Designing a minibinder against an HxlR-family transcriptional regulator

The starting design is a 67-residue, three-helix minibinder modelled against an HxlR-family transcriptional regulator from Paraburkholderia. Every structure here is predicted, and every outcome is computed from those structures rather than measured.

Target sequence: MTCEVDEVFFADCAARSFFDQVANKWSVMILTLLTRKPTRFNEIKRRLEGVTHKALTQALRRLERNGLIARAVLNTSPVAVEYSITELGRTLQVPFGAVYAWSIEHLDEIDQAQKVYDQHAP

Starting design: SEEDFEDLLFEEYEKEGREYLRKEMPDLSEDDIDDLLYVFLTKMEEMDGGISLEEFMERLKEFVRAQ

Predicted complex (target, then binder):
Amino acid sequence: MTCEVDEVFFADCAARSFFDQVANKWSVMILTLLTRKPTRFNEIKRRLEGVTHKALTQALRRLERNGLIARAVLNTSPVAVEYSITELGRTLQVPFGAVYAWSIEHLDEIDQAQKVYDQHAP
Amino acid sequence: SEEDFEDLLFEEYEKEGREYLRKEMPDLSEDDIDDLLYVFLTKMEEMDGGISLEEFMERLKEFVRAQ
């Protein structure tokens, strides 16, 4: 399985397709939430301030399709859907959490770099 | 494109379905409506082709009665 030759990353590499689907803020936050406990759709939506119903539906579908979360229908009144993280999802959450921690640790440095750049942008 | 068309239908049908649920099940909180509507919409996504709003609403009414 070849994803690069001579420092060129191929567009049809399966890993690129995977990253396109899940390497985004909603997927990172969803996996983080679900690491703590299985969570109903309405609670996920509430905890992701600013997410639309459509955007959340798409993110959950992609995560489920890639085997990172599992869906269960709860026989409650009214009926609800609950998501849980899979073992595969937990392995992905580890590096995702590390990237998030890195960003928090370096926010001041990143802010300063952005200000310098914006002062020189046309 | 077909993806843009489905996006517009999703938003319109979601809006109409939510309004119906508020009217028919006034004791439900907005959070409960979110859950119920999501379950229904995931079932509808398993069906082929575009359905009319009238058919969508008829199936939603049937779904609600089964709850």

Binder helix 2 makes most of the contacts. Its D31, D34 and D35 form salt bridges with target R46, K45 and R40, respectively, and D35 also hydrogen bonds to target N42. Further along, Y38 sits among target F41, H53, T57, V81 and Y83, V39 covers target V79 to V81, and E45 pairs with target R61. Binder helix 1 meets target H53 and K54, while binder L28, D32 and L36 gather around the target's loop residue P78.

Mutations always refer to the binder. Each step is made on, and compared with, the template, meaning the best design so far.

1. F10S/V39L/E45W/Q67T decreases predicted affinity. In the template, F10 lies against target K54, V39 against target V79, A80 and V81, and E45 pairs with target R61, while the terminal Q67 only grazes target V79. The variant cannot be placed reliably, so its contacts are unknown and no single mutation can be blamed. The starting design remains the template.

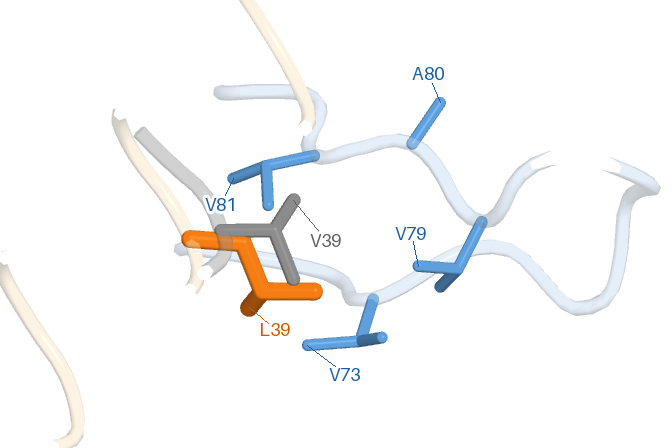
V39L near target V79, A80 and V81, with the old side chain in gray, the new one in orange and target residues in blue. Only one of the repeated predictions is pictured each time, with dashes for its possible hydrogen bonds; the text counts only contacts that most of the models share.

2. With E14Q/D34Y, predicted affinity decreases. E14 in helix 1 normally touches target H53, and D34 in helix 2 pairs with target K45. Both mutations remove a negative charge facing a basic surface, which may be the cost, but the model offers no dependable arrangement to check. Neither is kept.

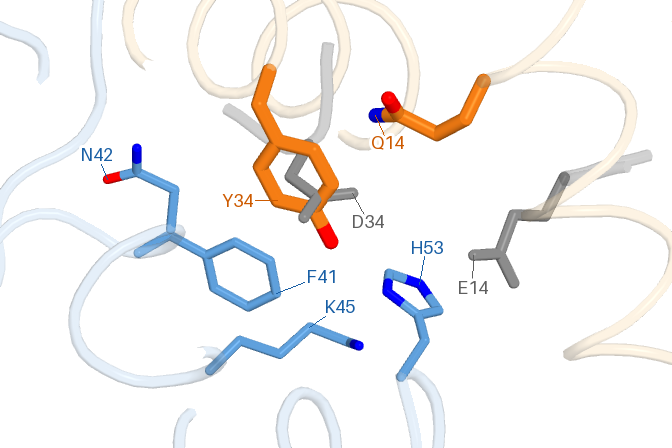
D34Y and E14Q near target K45 and H53.

3. L28R decreases predicted affinity, and the mutation is dropped. L28, in the loop before helix 2, rests against target P78. The variant's position on the target is uncertain, but a long, charged arginine is plausibly a poorer partner than leucine for a nonpolar proline ring.

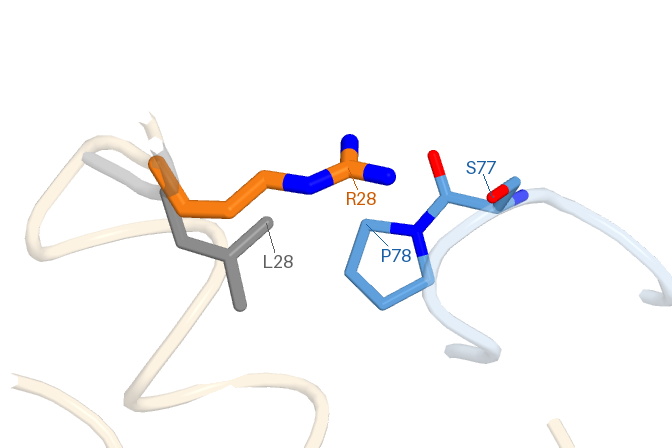
L28R beside target S77 and P78, with the variant laid onto the earlier design's pose.

4. Predicted affinity decreases with E11K/R18K/V39H/Q67R. In the template, E11 and Q67 only skim target K54 and V79, R18 sits near the like-charged target K45, and V39 covers a nonpolar patch. Added positive charge and a polar ring on that patch could both hurt, though no trustworthy complex emerges to separate them. The template stays.

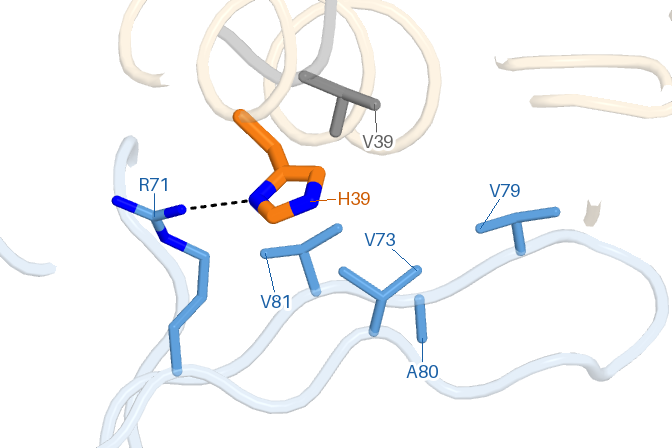
V39H near target V79, A80 and V81.

5. L41I/F63Y increases predicted affinity. In helix 3, F63 hardly reaches target V79, whereas Y63 lies against target P78 and V79 and hydrogen bonds to the V79 backbone. In helix 2, I41 keeps little of the contact that L41 has with target H53, and binder Y38 loses its contact with H53 too. The tyrosine's hold on the loop is the likelier source of the gain, although it is not tested alone. Both mutations enter the template.

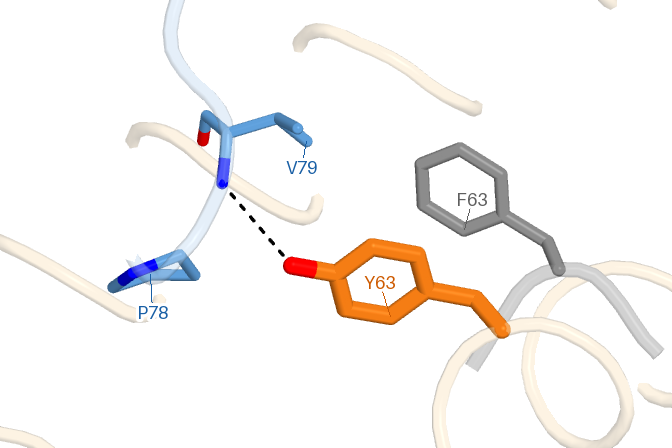
F63Y beside target P78 and V79.

6. E45S leaves predicted affinity essentially unchanged. The short serine in helix 2 gives up the salt bridge to target R61, and a bridge between binder D32 and target R40 also disappears. These pairs seem to contribute little, as is common for salt bridges exposed to water. The template keeps E45.

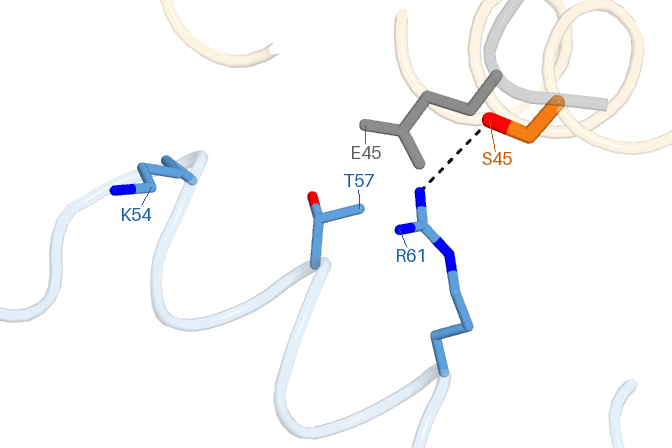
E45S near target T57 and R61.

7. E45W increases predicted affinity and is carried forward. The salt bridge to target R61 gives way to an indole ring lying against target T57 and R61. Elsewhere, binder E6 pairs with R61, D7 hydrogen bonds to target Q58, V39 gains contact with target V81, and R18 no longer crowds target K45. Together with step 6, this suggests that covering the arginine matters more here than matching its charge. The same mutation is part of step 1, which shows how a combination can conceal a useful change.

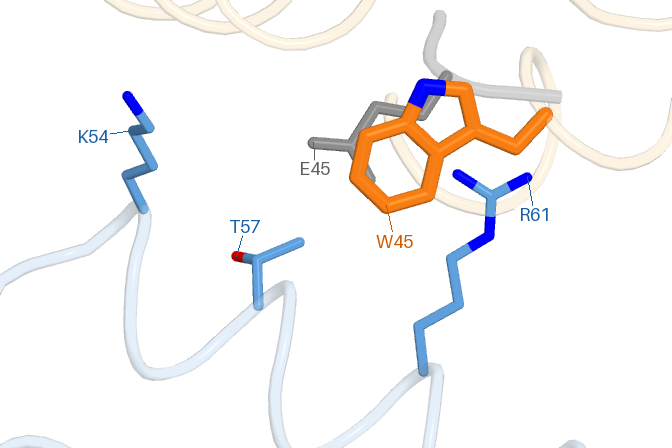
E45W near target T57 and R61.

8. With Y38H/W45Y, predicted affinity increases, and the variant becomes the template. H38 retains the tyrosine's contacts with target F41, T57, V81 and Y83, including the hydrogen bond to Y83, and adds a hydrogen bond to T57. Y45 touches target T57 and R61 as the tryptophan does, and binder D34 sits closer against target K45. Histidine's two ring nitrogens may suit a site flanked by two hydroxyl groups, but the two mutations share the credit.

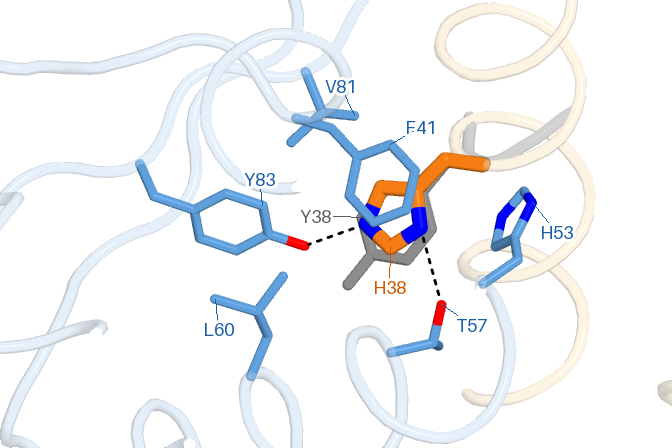
Y38H among target F41, T57, V81 and Y83.

9. D32V/H38M decreases predicted affinity. V32 touches target P78 just as the aspartate does. M38 still reaches target F41, T57 and V81, but loses both hydrogen bonds and the contact with Y83, while binder D34 loosens against target K45. New contacts from binder E3 to target R62 and from V39 to target V73 do not compensate. Position 38 probably needs polar groups as well as bulk, and the template is unchanged.

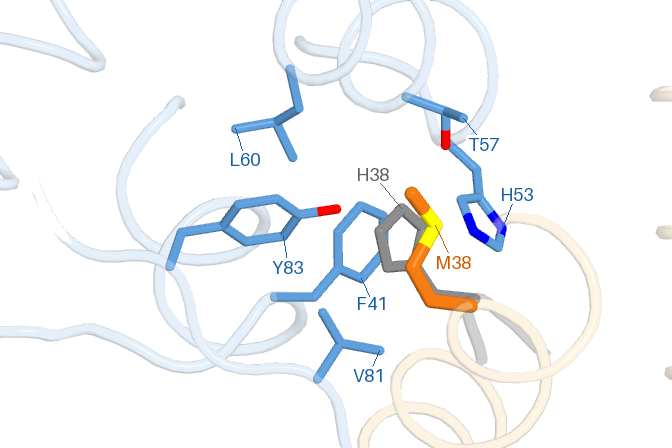
H38M among target F41, T57, V81 and Y83.

10. Predicted affinity decreases sharply with D35H/H38L, which is discarded. D35 normally pairs with target R40, hydrogen bonds to both the side chain and backbone of target N42, and touches target A80. Histidine lacks its negative charge, and leucine cannot make the hydrogen bonds of H38 to target T57 and Y83. The model finds no convincing way to seat the variant, possibly because two polar anchors on helix 2 are altered at once.

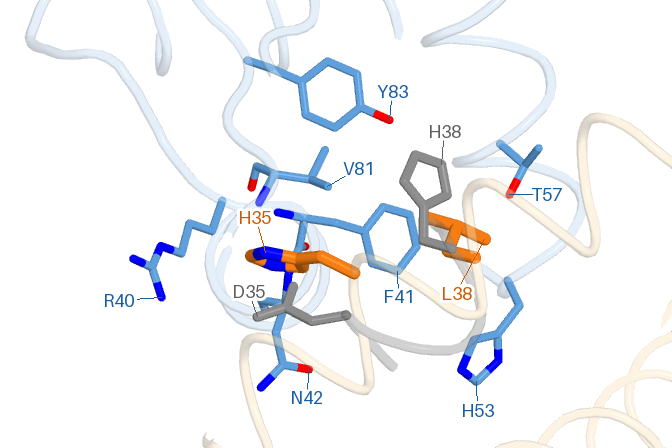
D35H and H38L near target R40, N42, T57 and Y83.

11. F10Y increases predicted affinity and joins the template. By now F10 in helix 1 lies against target H53, K54 and T57. Tyrosine keeps those contacts and adds hydrogen bonds to T57 and to the side chain and backbone of H53. Binder D34 also gains contact with H53, including a backbone hydrogen bond. This network apparently outweighs the lost links from binder E6, V39 and Y45 to target R61, V81 and T57, respectively.

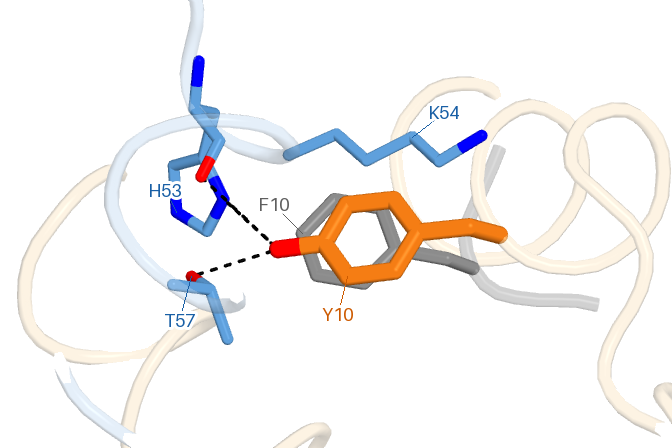
F10Y beside target H53, K54 and T57.

12. D31G makes no clear difference to predicted affinity. At the start of helix 2, glycine loses the aspartate's salt bridge to target R46 and its side-chain contacts with target N42 and R46, but the backbone hydrogen bond to N42 survives. The side chain therefore looks dispensable. The template keeps D31.

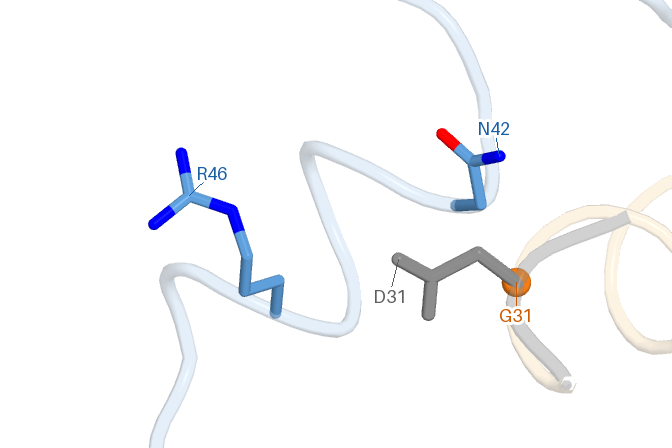
D31G near target N42 and R46.

13. D31G/L36A/T42L/G50L increases predicted affinity, and all four mutations are carried forward. G31 behaves as in step 12, and the smaller A36 still touches target P78. In helix 2, T42 only brushes target T57 and R71, whereas L42 lies against target R61 and R71. Loop position 50 has no lasting contact with the target before or after. Leucine against the nonpolar stems of two arginines is a plausible source of the gain, but T42L is not isolated.

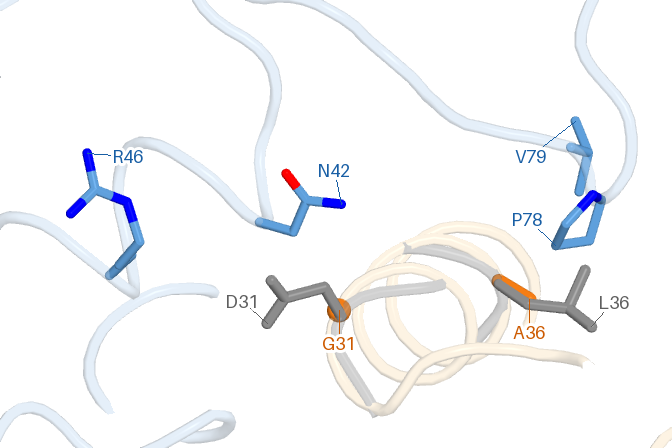
D31G and L36A near target N42, R46 and P78.

14. Predicted affinity holds about steady with D7E. D7 in helix 1 touches target K54 and forms a salt bridge with it, while the longer glutamate scarcely meets it. Binder E11 also pairs with K54, which may explain the tolerance. The template keeps D7.

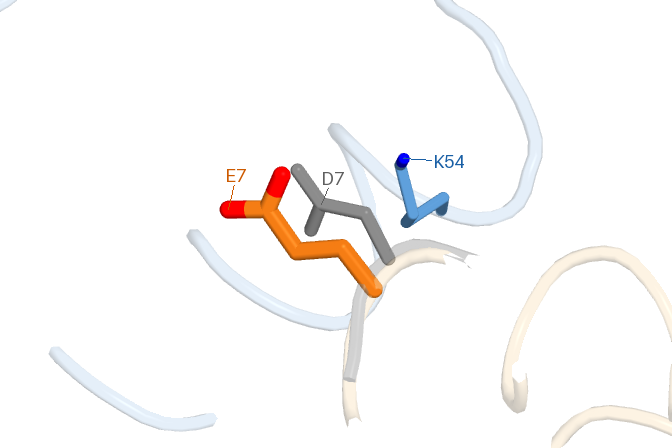
D7E beside target K54.

15. Y10W brings a large decrease in predicted affinity and is not kept. Tryptophan still touches target H53, K54 and T57, but makes none of the tyrosine's hydrogen bonds. Binder D34 loses its hold on H53, E11 loses its salt bridge to K54, and R18 again approaches target K45. The larger ring seems to disturb its neighbours while lacking the well-placed hydroxyl.

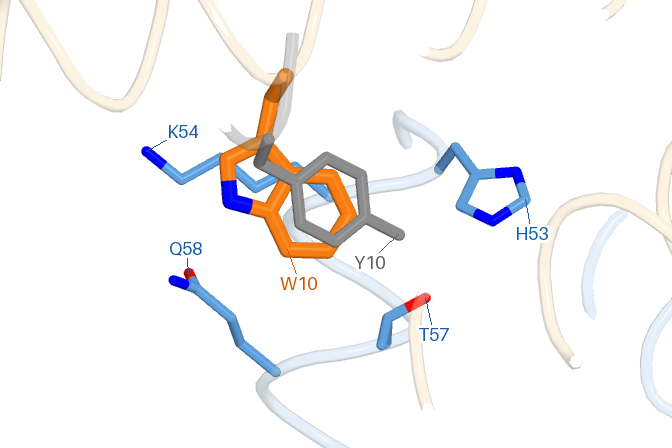
Y10W beside target H53, K54 and T57.

16. E11D has little effect on predicted affinity. Either acid at this helix 1 position forms a salt bridge with target K54, whose flexible side chain can presumably adjust to the difference in length. The template keeps E11.

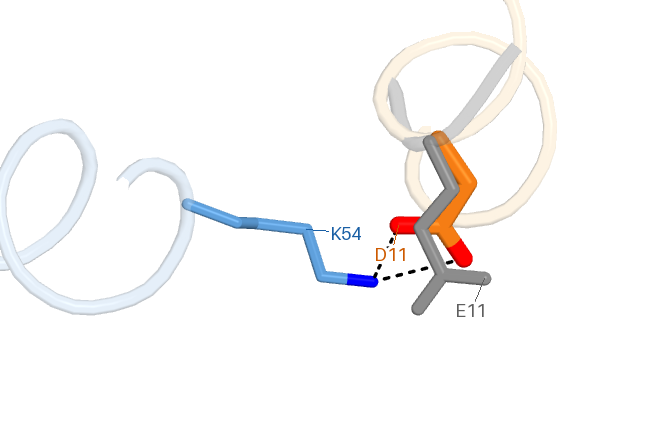
E11D beside target K54.

17. With Y10L/D34E/D35I/Y63M, predicted affinity decreases steeply. L10 touches target K54 and Q58 but loses the hydrogen bonds to H53 and T57. E34 keeps its links to target K45 and H53 but leaves F41. I35 merely touches target N42, without the aspartate's salt bridge or hydrogen bonds, and M63 lets go of the target loop. Binder L28 and A36 also leave target P78, and H38 loses its close fit against target Y83. New contacts from binder E14 and L37 around target H53 and K54 do not make up for this. The loss of several polar anchors is the likely cause, and the template stays.

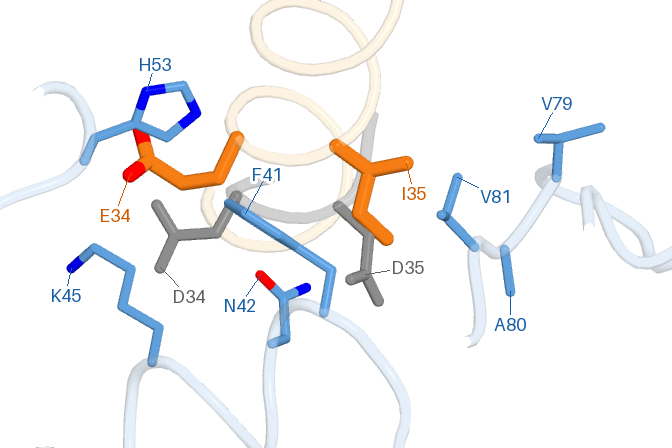
D35I and D34E near target F41, N42, K45 and H53.

The best design is the variant from step 13, which carries F10Y/D31G/L36A/Y38H/L41I/T42L/E45Y/G50L/F63Y relative to the start. Its predicted affinity is far higher than the starting design's, and its interface is modelled with confidence.

Final design: SEEDFEDLLYEEYEKEGREYLRKEMPDLSEGDIDDALHVFILKMYEMDGLISLEEFMERLKEYVRAQ

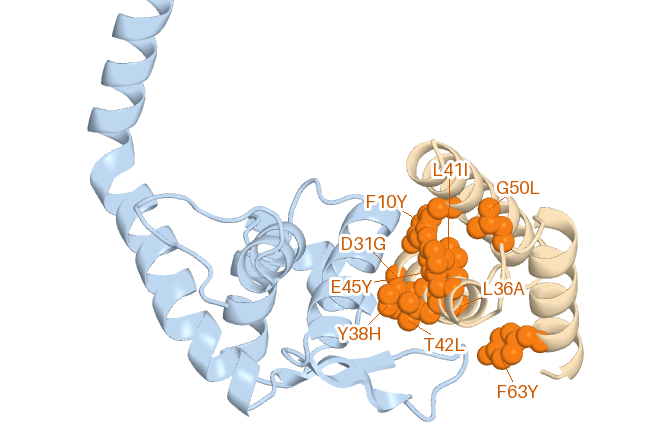
The final complex, with the target in pale blue, the binder in pale orange and side chains that differ from the start as orange spheres.

The predictions favor a binder whose rings both fit against this target and hydrogen bond to it. The clearest case is tyrosine at binder position 10, facing target H53 and T57. Histidine at 38, between target T57 and Y83, and tyrosine at 63, on the target's P78–V79 loop, follow the same pattern, though each arrives with a second mutation. Near target R61 and R71, the favored designs have an aromatic side chain at 45 and leucine at 42. They also keep aspartates at 34 and 35 for target K45, R40 and N42, and nonpolar L28 and V39 along the target's P78 to A80 stretch.

Not every salt bridge appears to matter: binder position 31 tolerates glycine, and 7 and 11 accept either acid. The predictions most directly disfavor tryptophan at 10 and arginine at 28. On the weaker evidence of combined mutations, they also argue against nonpolar replacements at 38, removing the acids at 34 and 35, and adding positive charge opposite this already basic surface.